Biochemist: How does a small protein grip a site made largely of nonpolar side chains and an exposed strand edge, with charges at its rim? The target is a UspA domain-containing protein from Haematospirillum.

Target: MASFLALMKRLMGIKRPPPLASNPTSALPACTIRGENGLRGFLVLIDETPEIQAVIRYVAWRAYNEAARITLLSVAPSSEQTDWIFVGSRIRYDSVQQAEERLQRAAAEIHRISGVFSQLILREGDTLQEVLSVLDEYRDITIMVTASRPHGEGMAPLIQAVTATSLPVPVTIIPGFLTPVDIDALC

Starting minibinder, 66 residues: SDRERGLKALDKAFNIMVDALKEAMKEDGDVDMGSTVYNKKGEVLATLELTFVSKGKIFEMELYIN

The predicted pose of the binder on its target:
Amino acid sequence: MASFLALMKRLMGIKRPPPLASNPTSALPACTIRGENGLRGFLVLIDETPEIQAVIRYVAWRAYNEAARITLLSVAPSSEQTDWIFVGSRIRYDSVQQAEERLQRAAAEIHRISGVFSQLILREGDTLQEVLSVLDEYRDITIMVTASRPHGEGMAPLIQAVTATSLPVPVTIIPGFLTPVDIDALC
Amino acid sequence: SDRERGLKALDKAFNIMVDALKEAMKEDGDVDMGSTVYNKKGEVLATLELTFVSKGKIFEMELYIN
Repeated sequence: MASFLALMKRLMGIKRPPPLASNPTSALPACTIRGENGLRGFLVLIDETPEIQAVIRYVAWRAYNEAARITLLSVAPSSEQTDWIFVGSRIRYDSVQQAEERLQRAAAEIHRISGVFSQLILREGDTLQEVLSVLDEYRDITIMVTASRPHGEGMAPLIQAVTATSLPVPVTIIPGFLTPVDIDALC
Repeated sequence: SDRERGLKALDKAFNIMVDALKEAMKEDGDVDMGSTVYNKKGEVLATLELTFVSKGKIFEMELYIN
């Protein structure tokens, strides 16, 4: 039962949770200087799951509405079969090409939805390490956006990978069951 | 580890929040929920927040990981 007072507090301003305790967040000094002219910058990790389409639609509208920037990141896995140079080279080439194609399709869909252009970043390596590297390098990024799985199997696959480290930006989680109509209504 | 256990607990909180969101979207309701996990020293490891106001087009489901 949400009371009228709770609604009034929401309409007067969105209350964030208590700021990440000032002391714990001070362990990441670089993350305290983020953004450009007070605008948000979205980072989307592009993958092969169907749920990425909800994220693409969400950021297309939110970036348009807020005049925010969109950065799309795709990480091709490294080939660890260096002893078989011919096989390893072919696997890496196909993997990199597939990652690039996913980036291009995502950027095209975002532009089709809302006319927003995206910055594209293609990396090769470990996904978590490359995400952290991109966040350290591109300080206009202020928030990540990701999807959950549609069957309630947790918040996001990336979150399970961050057991040993912090993230310098918050993560918006788009529930994977949301339809395009739902996304439009939330934006 | 404390971090792994905490994040698994947040997964359970996430599922509860998603159920509340689904109901609120159907009934034009609102949601304001939060969950925080701590380490053994009492320091915040992570916070998950859901805010939804149907009439104001406000939706934020945000995770902070320290």

Structural biologist: The starting design pairs its third strand with the target's backbone at Val171 and Ile173, and lays its first helix against target Met155, Thr163 and Phe177. All structures and binding outcomes here are computed, not measured in a laboratory.

Biochemist: With the start as the running best, take binder Glu4 to Asp, Leu21 to Ile and Leu48 to Met.

Structural biologist: That variant ranks worse. In the second strand, Leu48 rests on target Met155, whereas Met48 only grazes it and Ile173. The shorter Asp4 loses a faint contact with target Thr163, and the pose shifts. Looser packing may outweigh new contacts elsewhere.

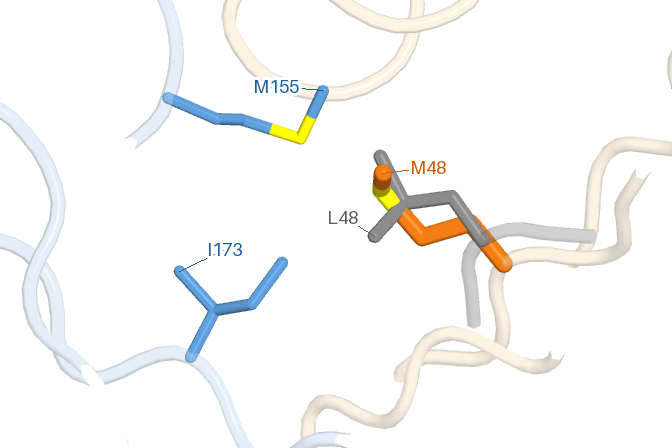
Leu48 to Met beside target Met155 and Ile173, with the old side chain gray, the new one orange and target residues blue. The close-ups each come from a single predicted structure, whose polar contacts are dashed; the text follows the consensus of the predictions, so the two can differ.

Biochemist: What about Phe14 to Leu, Phe52 to Met and Leu63 to Arg?

Structural biologist: The calculation strongly disfavors them and finds no reliable placement. Helix residue Phe14 had covered target Met155, and Phe52 target Leu186. Leu63, in the pairing strand, lay against target Ile159 and Ile173, where a charge is probably costly to bury.

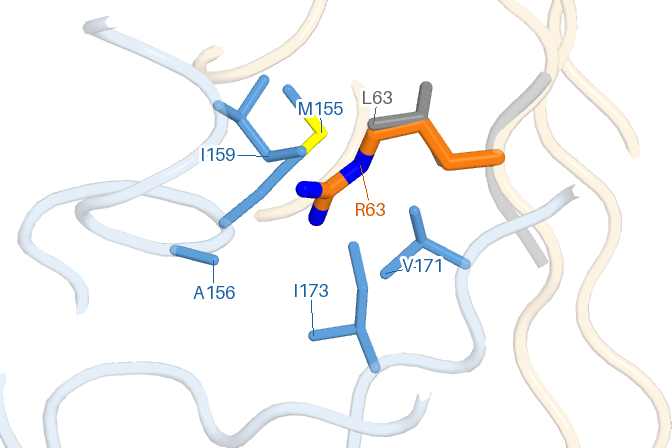
Leu63 to Arg near target Ile159, Val171 and Ile173.

Biochemist: And Asp11 to Leu, Lys57 to Ile, Met61 to Tyr and Tyr64 to Leu?

Structural biologist: Far less likely to bind, by the model, with an uncertain pose. Leucine's side chain cannot make Asp11's hydrogen bond to the target backbone at Met155. The other mutations all alter the pairing strand, so the cause cannot be isolated.

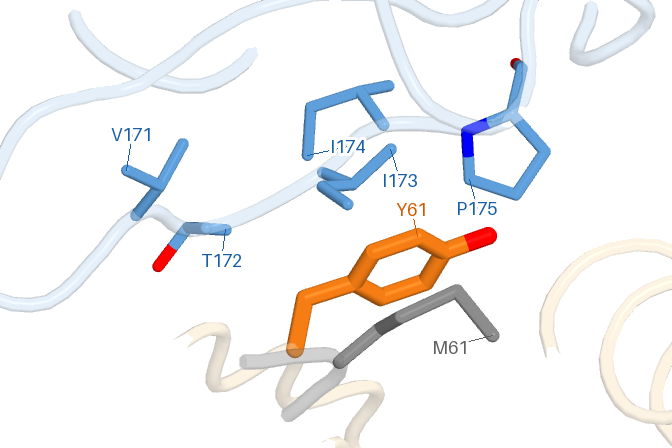
Met61 to Tyr beside target Ile173 and Pro175.

Biochemist: Suppose Lys22 goes to Leu, Leu48 to Phe and Lys57 to Met.

Structural biologist: This ranks far worse, without a dependable pose. Lys22 had leaned on target Phe177, while Lys57 only brushed the target's C-terminus. A rigid ring may not fit where Leu48 met target Met155.

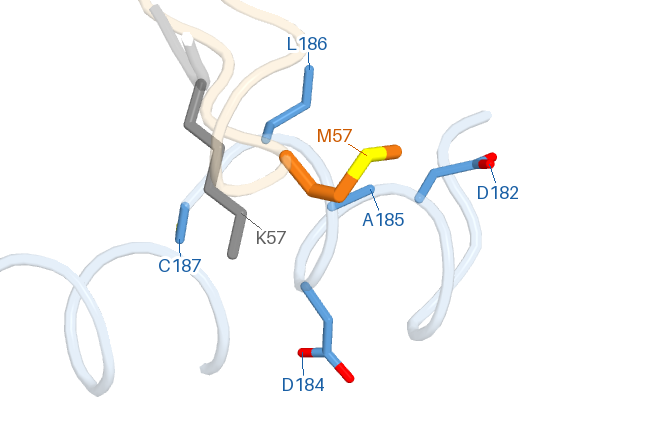
Lys57 to Met near target Ala185, Leu186 and Cys187.

Biochemist: How do Asp11 to Glu, Val53 to Ser and Met61 to Gln fare?

Structural biologist: They are computed to be very unfavorable, and no convincing complex forms. Glu11 keeps the charge but may overreach the backbone at target Met155. Gln61 brings a polar group beside target Ile173, and Ser53 trades away a good strand-forming residue.

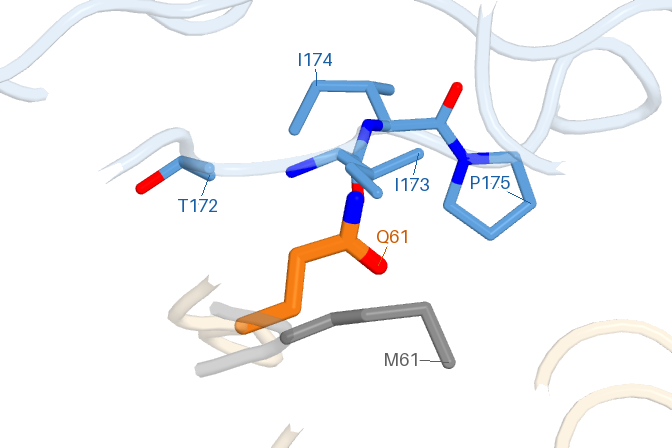
Met61 to Gln beside target Thr172 and Ile173.

Biochemist: Consider Phe14 to Tyr, Asn15 to Asp and Ile65 to Val.

Structural biologist: This ranks better and becomes the running best. In a shifted pose, Tyr14 keeps its ring on target Gly154 and Met155 and adds a hydrogen bond to Ser148. Val65 keeps its backbone bond to target Leu167 and now nestles against it, while Asp15 makes no lasting contact. The added hydroxyl plausibly helps by satisfying a polar group at the edge of a nonpolar patch.

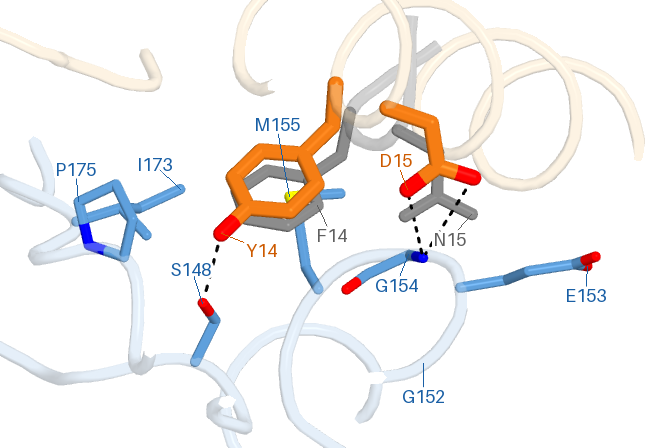
Phe14 to Tyr and Asn15 to Asp near target Ser148, Gly154 and Met155.

Biochemist: From there, what of Arg3 to Met, Leu21 to Pro and Phe52 to Gln?

Structural biologist: The variant is heavily disfavored, its placement unresolved. Met3 cannot replace Arg3's hydrogen bond to the backbone of target Thr163. Proline probably disrupts the helix where Leu21 met target Phe177, and glutamine offers target Leu186 less nonpolar surface.

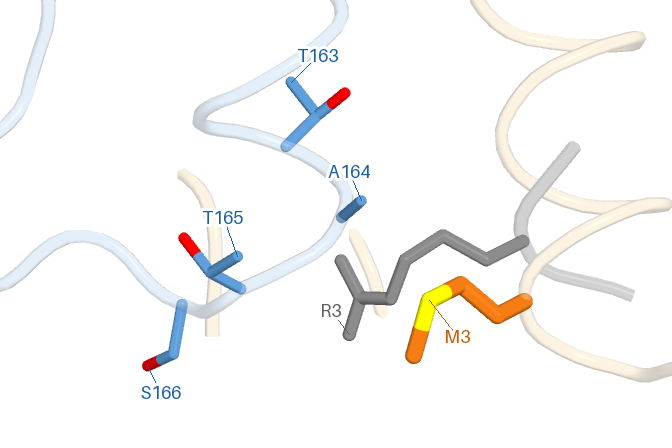
Arg3 to Met near target Thr163 and Ala164.

Biochemist: And Leu7 to Ala, Leu21 to Ser and Tyr64 to Asn?

Structural biologist: They rank far worse. Ser21 scarcely reaches target Phe177 and Ala7 makes only glancing contacts, though Asn64 still meets target Pro170. The binder shifts, losing its links to target Arg40, Thr163 and Leu186. Smaller side chains may leave the helix poorly seated.

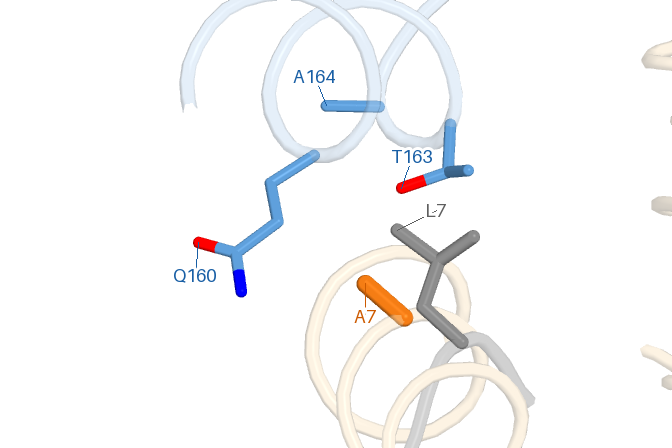
Leu7 to Ala near target Gln160 and Thr163.

Biochemist: What happens with Ile58 to Glu, Leu63 to Asn and Val65 to Ser?

Structural biologist: Binding becomes much less likely, by the model, and no pose is trustworthy. Leu63 and Val65 had made backbone bonds to target Val171 and Leu167. Such bonds need no particular side chain, but these polar replacements probably support and shield the strand less well.

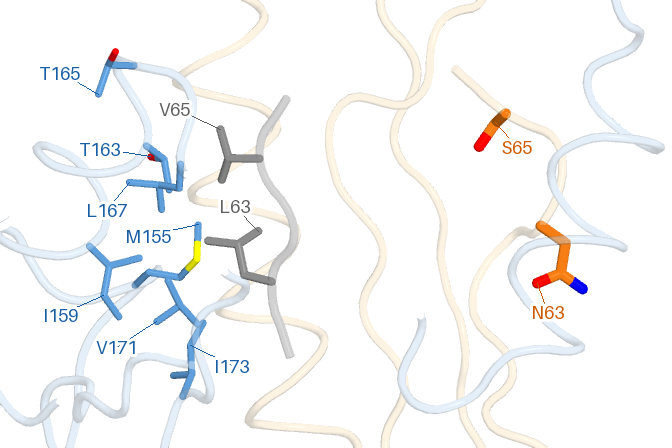
Leu63 to Asn and Val65 to Ser near target Ile159, Leu167 and Val171.

Biochemist: How about Arg3 to Ile, Glu62 to Arg and Val65 to Thr?

Structural biologist: The ranking is about unchanged, so the running best stays. Ile3 gives up the hydrogen bond to target Thr163. Arg62, in the pairing strand, replaces a salt bridge to target Arg40 with a nearby like charge, but lies against Pro170. Thr65 gains contact with target Thr163 and Ser166. Gains may offset losses, and neither lost bond looks essential.

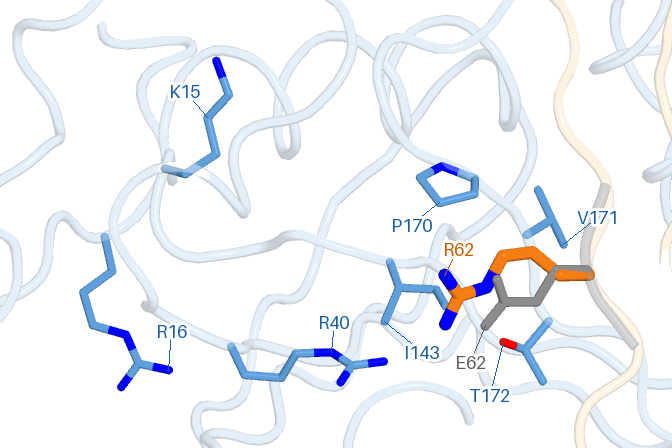
Glu62 to Arg near target Arg40 and Pro170.

Biochemist: Take Leu10 to Met, Lys22 to Ala, Val44 to Ala and Glu62 to Ile.

Structural biologist: Together they are computed to be neutral and are not kept. Met10 sits more firmly on target Met155, Ala22 still meets Phe177, and position 44 stays clear of the target. Ile62 exchanges the salt bridge for nonpolar contact with target Pro170.

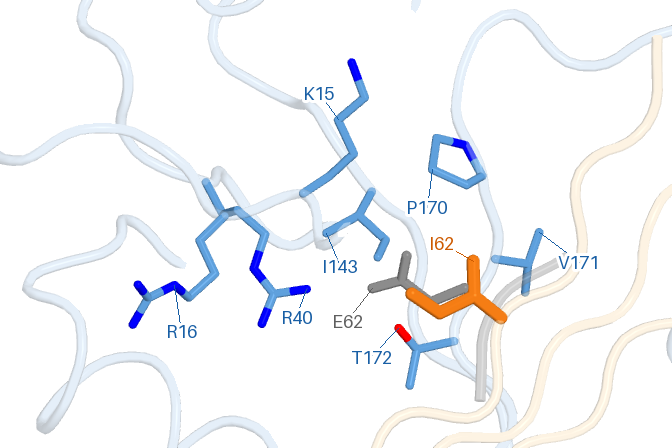
Glu62 to Ile near target Arg40, Pro170 and Thr172.

Biochemist: And Tyr38 to Asn, Glu62 to Ala and Leu63 to Asn?

Structural biologist: Those rank far worse, and the model cannot settle on a pose. Losing Glu62's salt bridge has been tolerated, so suspicion falls on another polar replacement for Leu63, which pairs with target Val171. Tyr38 had no stable target contact but could matter to the binder's fold.

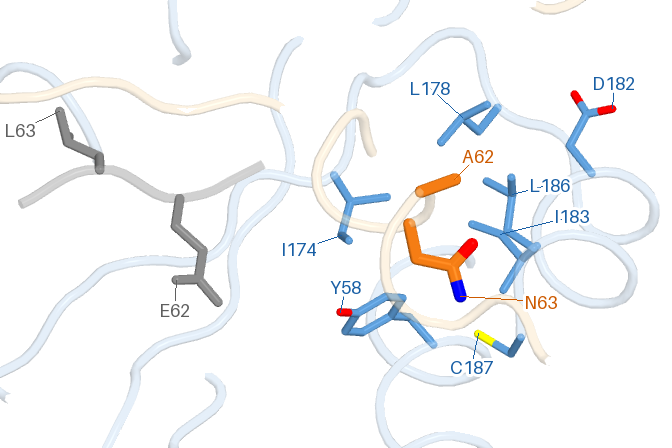
Leu63 to Asn and Glu62 to Ala, with target Tyr58, Ile174 and Leu186.

Biochemist: What of Arg3 to Tyr, Asp15 to Ser and Phe59 to Tyr?

Structural biologist: The calculation disfavors them sharply, leaving the placement in doubt. Arg3 had bonded to target Thr163, but isoleucine was tolerated there. Phe59, in the pairing strand, lay against target Pro175 and Leu186, where an added hydroxyl may find no partner.

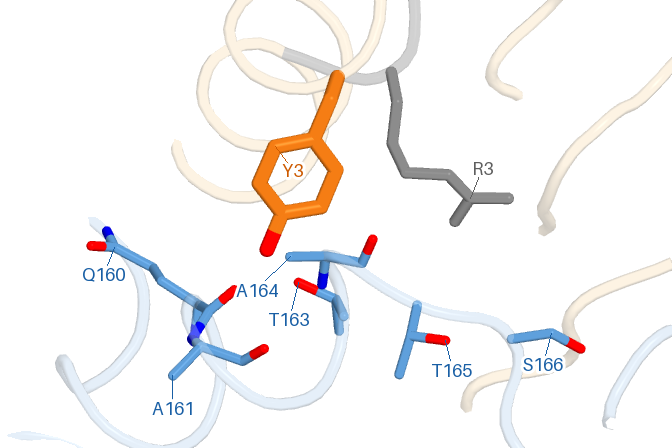
Arg3 to Tyr near target Thr163, Ala164 and Thr165.

Biochemist: Suppose Leu7 goes to Ile, Asp15 to Asn, Glu62 to Leu and Asn66 to Phe.

Structural biologist: That is about as likely to bind, by the model, and the running best stands. Ile7 settles on target Ile159 and Gln160, Leu62 leaves the salt bridge for target Thr172, and the terminal Phe66 reaches target Leu28 and Thr32. The contacts don't explain why this extra packing brings no gain.

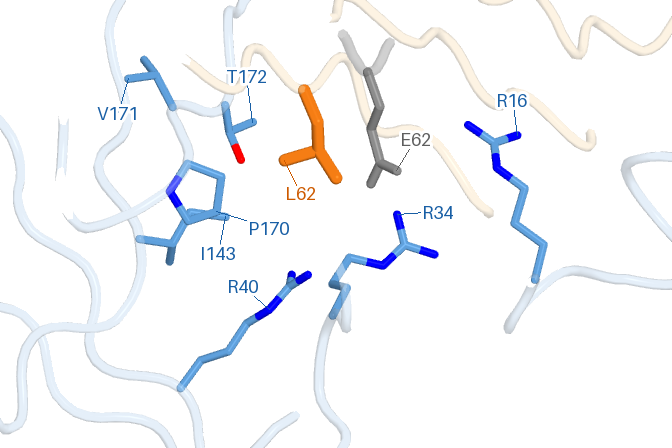
Glu62 to Leu near target Arg40 and Thr172.

Biochemist: How do Asp28 to Gly, Phe52 to Tyr and Glu62 to Ile do?

Structural biologist: They are computed to be favorable, giving a new running best. Tyr52 keeps a ring on target Leu186, Ile62 rests on target Pro170, and Gly28 lies in a loop without target contact. Elsewhere, binder Asp11 gains a hydrogen bond to target Ala156, Leu48 meets target Met155, and Glu60 meets target Arg62. Ile62 also appeared in a neutral variant, so it cannot simply take the credit.

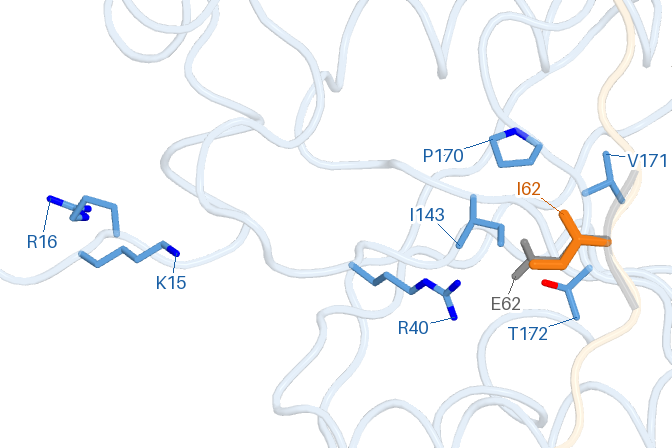
Glu62 to Ile beside target Arg40, Pro170 and Val171.

Biochemist: And Tyr52 to Lys, Phe59 to Leu, Glu60 to Met and Met61 to Gly?

Structural biologist: This variant ranks far worse, with no credible pose. It removes both rings from target Leu186, along with Glu60's salt bridges to target Arg40 and Arg62. Glycine also strips away Met61's packing against target Ile173 and probably loosens the strand.

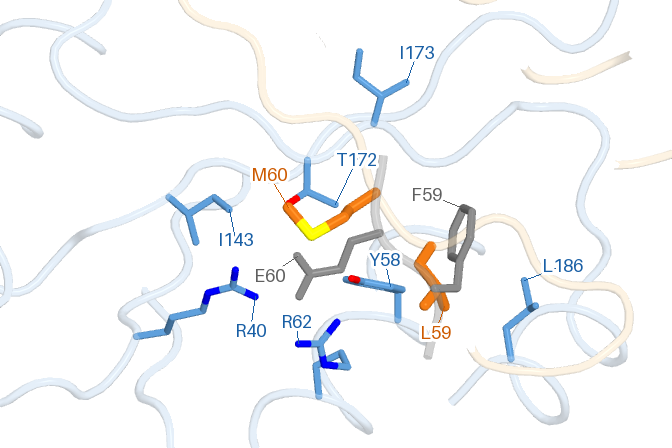
Glu60 to Met and Phe59 to Leu near target Arg40, Tyr58, Arg62 and Leu186.

Biochemist: Consider Ala9 to Glu, Asp11 to Asn, Ala46 to Gly and Gly56 to Glu.

Structural biologist: The calculation favors this set, which becomes the running best. Only position 11 holds a target contact. Asp11 bonded to the backbone of target Met155 and Ala156; Asn11 keeps the Ala156 bond and packs there too. A neutral amide may be easier to bury, though the other mutations could contribute. Binder Leu10 and Leu63 gain packing on target Ile159 and Ile173 respectively, while Val65 lets go of target Leu167.

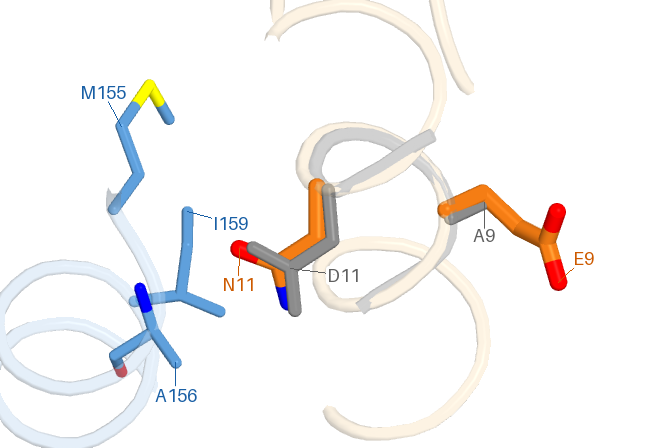
Asp11 to Asn and Ala9 to Glu, with target Met155, Ala156 and Ile159.

Biochemist: What about Glu4 to Thr, Met61 to Trp and Asn66 to Tyr?

Structural biologist: They rank worse. Trp61 keeps the backbone bond to target Ile173 and spreads onto Ser148 and Pro175, and Tyr66 finds target Pro19. But Thr4 has a weaker contact with target Thr163, and the shifted binder loses the hydrogen bonds from Arg3 and Asn11. The bulky ring may displace the helix.

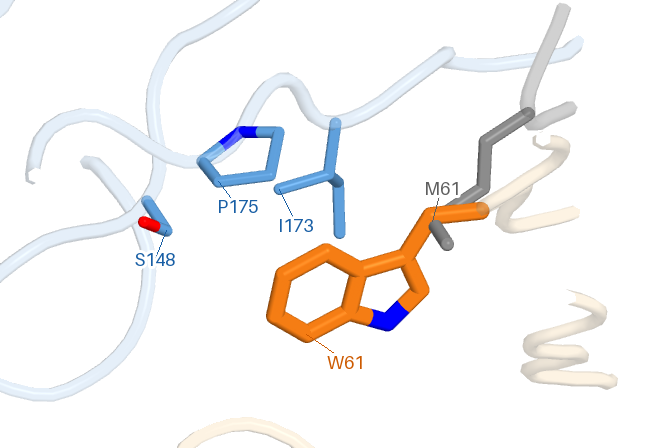
Met61 to Trp beside target Ser148, Ile173 and Pro175.

Biochemist: Which design comes out best overall?

Structural biologist: The variant that introduced Asn11, carrying both earlier sets of favorable mutations. It ranks far better than the start, with a confidently predicted interface.

Final design: SDRERGLKELNKAYDIMVDALKEAMKEGGDVDMGSTVYNKKGEVLGTLELTYVSKEKIFEMILYVN

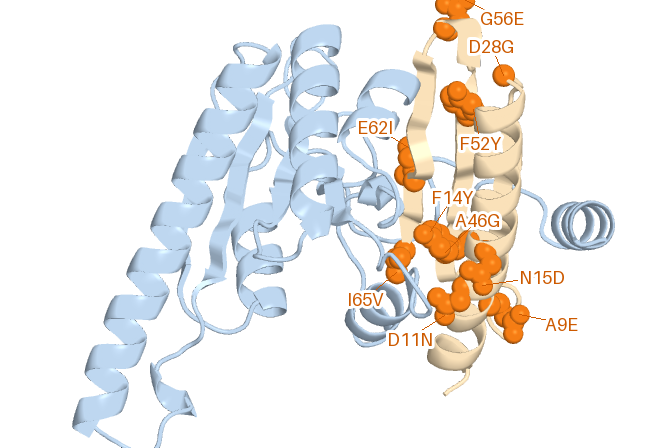
The final complex, with the target pale blue, the binder pale orange and side chains that differ from the start as orange spheres.

Biochemist: So what does this target want from a binder?

Structural biologist: The predictions favor a strand paired with target Val171 and Ile173, with binder Met61 and Leu63 covering the nonpolar surface alongside. They favor Phe59 and an aromatic residue at 52 against target Leu186, Leu48 on target Met155, and Glu60 between target Arg40 and Arg62. Binder position 62 needs no salt bridge and accepts isoleucine.

On the helix, they favor Tyr14 bonding to target Ser148, a short polar residue at 11 for the backbone near target Ala156, and nonpolar side chains at 7, 10, 18 and 21.

They argue against polar or charged residues at 63, losing the ring at 52, replacing Phe59 or Met61, and putting proline in the helix. Since the mutations always come in groups, each of these preferences remains an inference.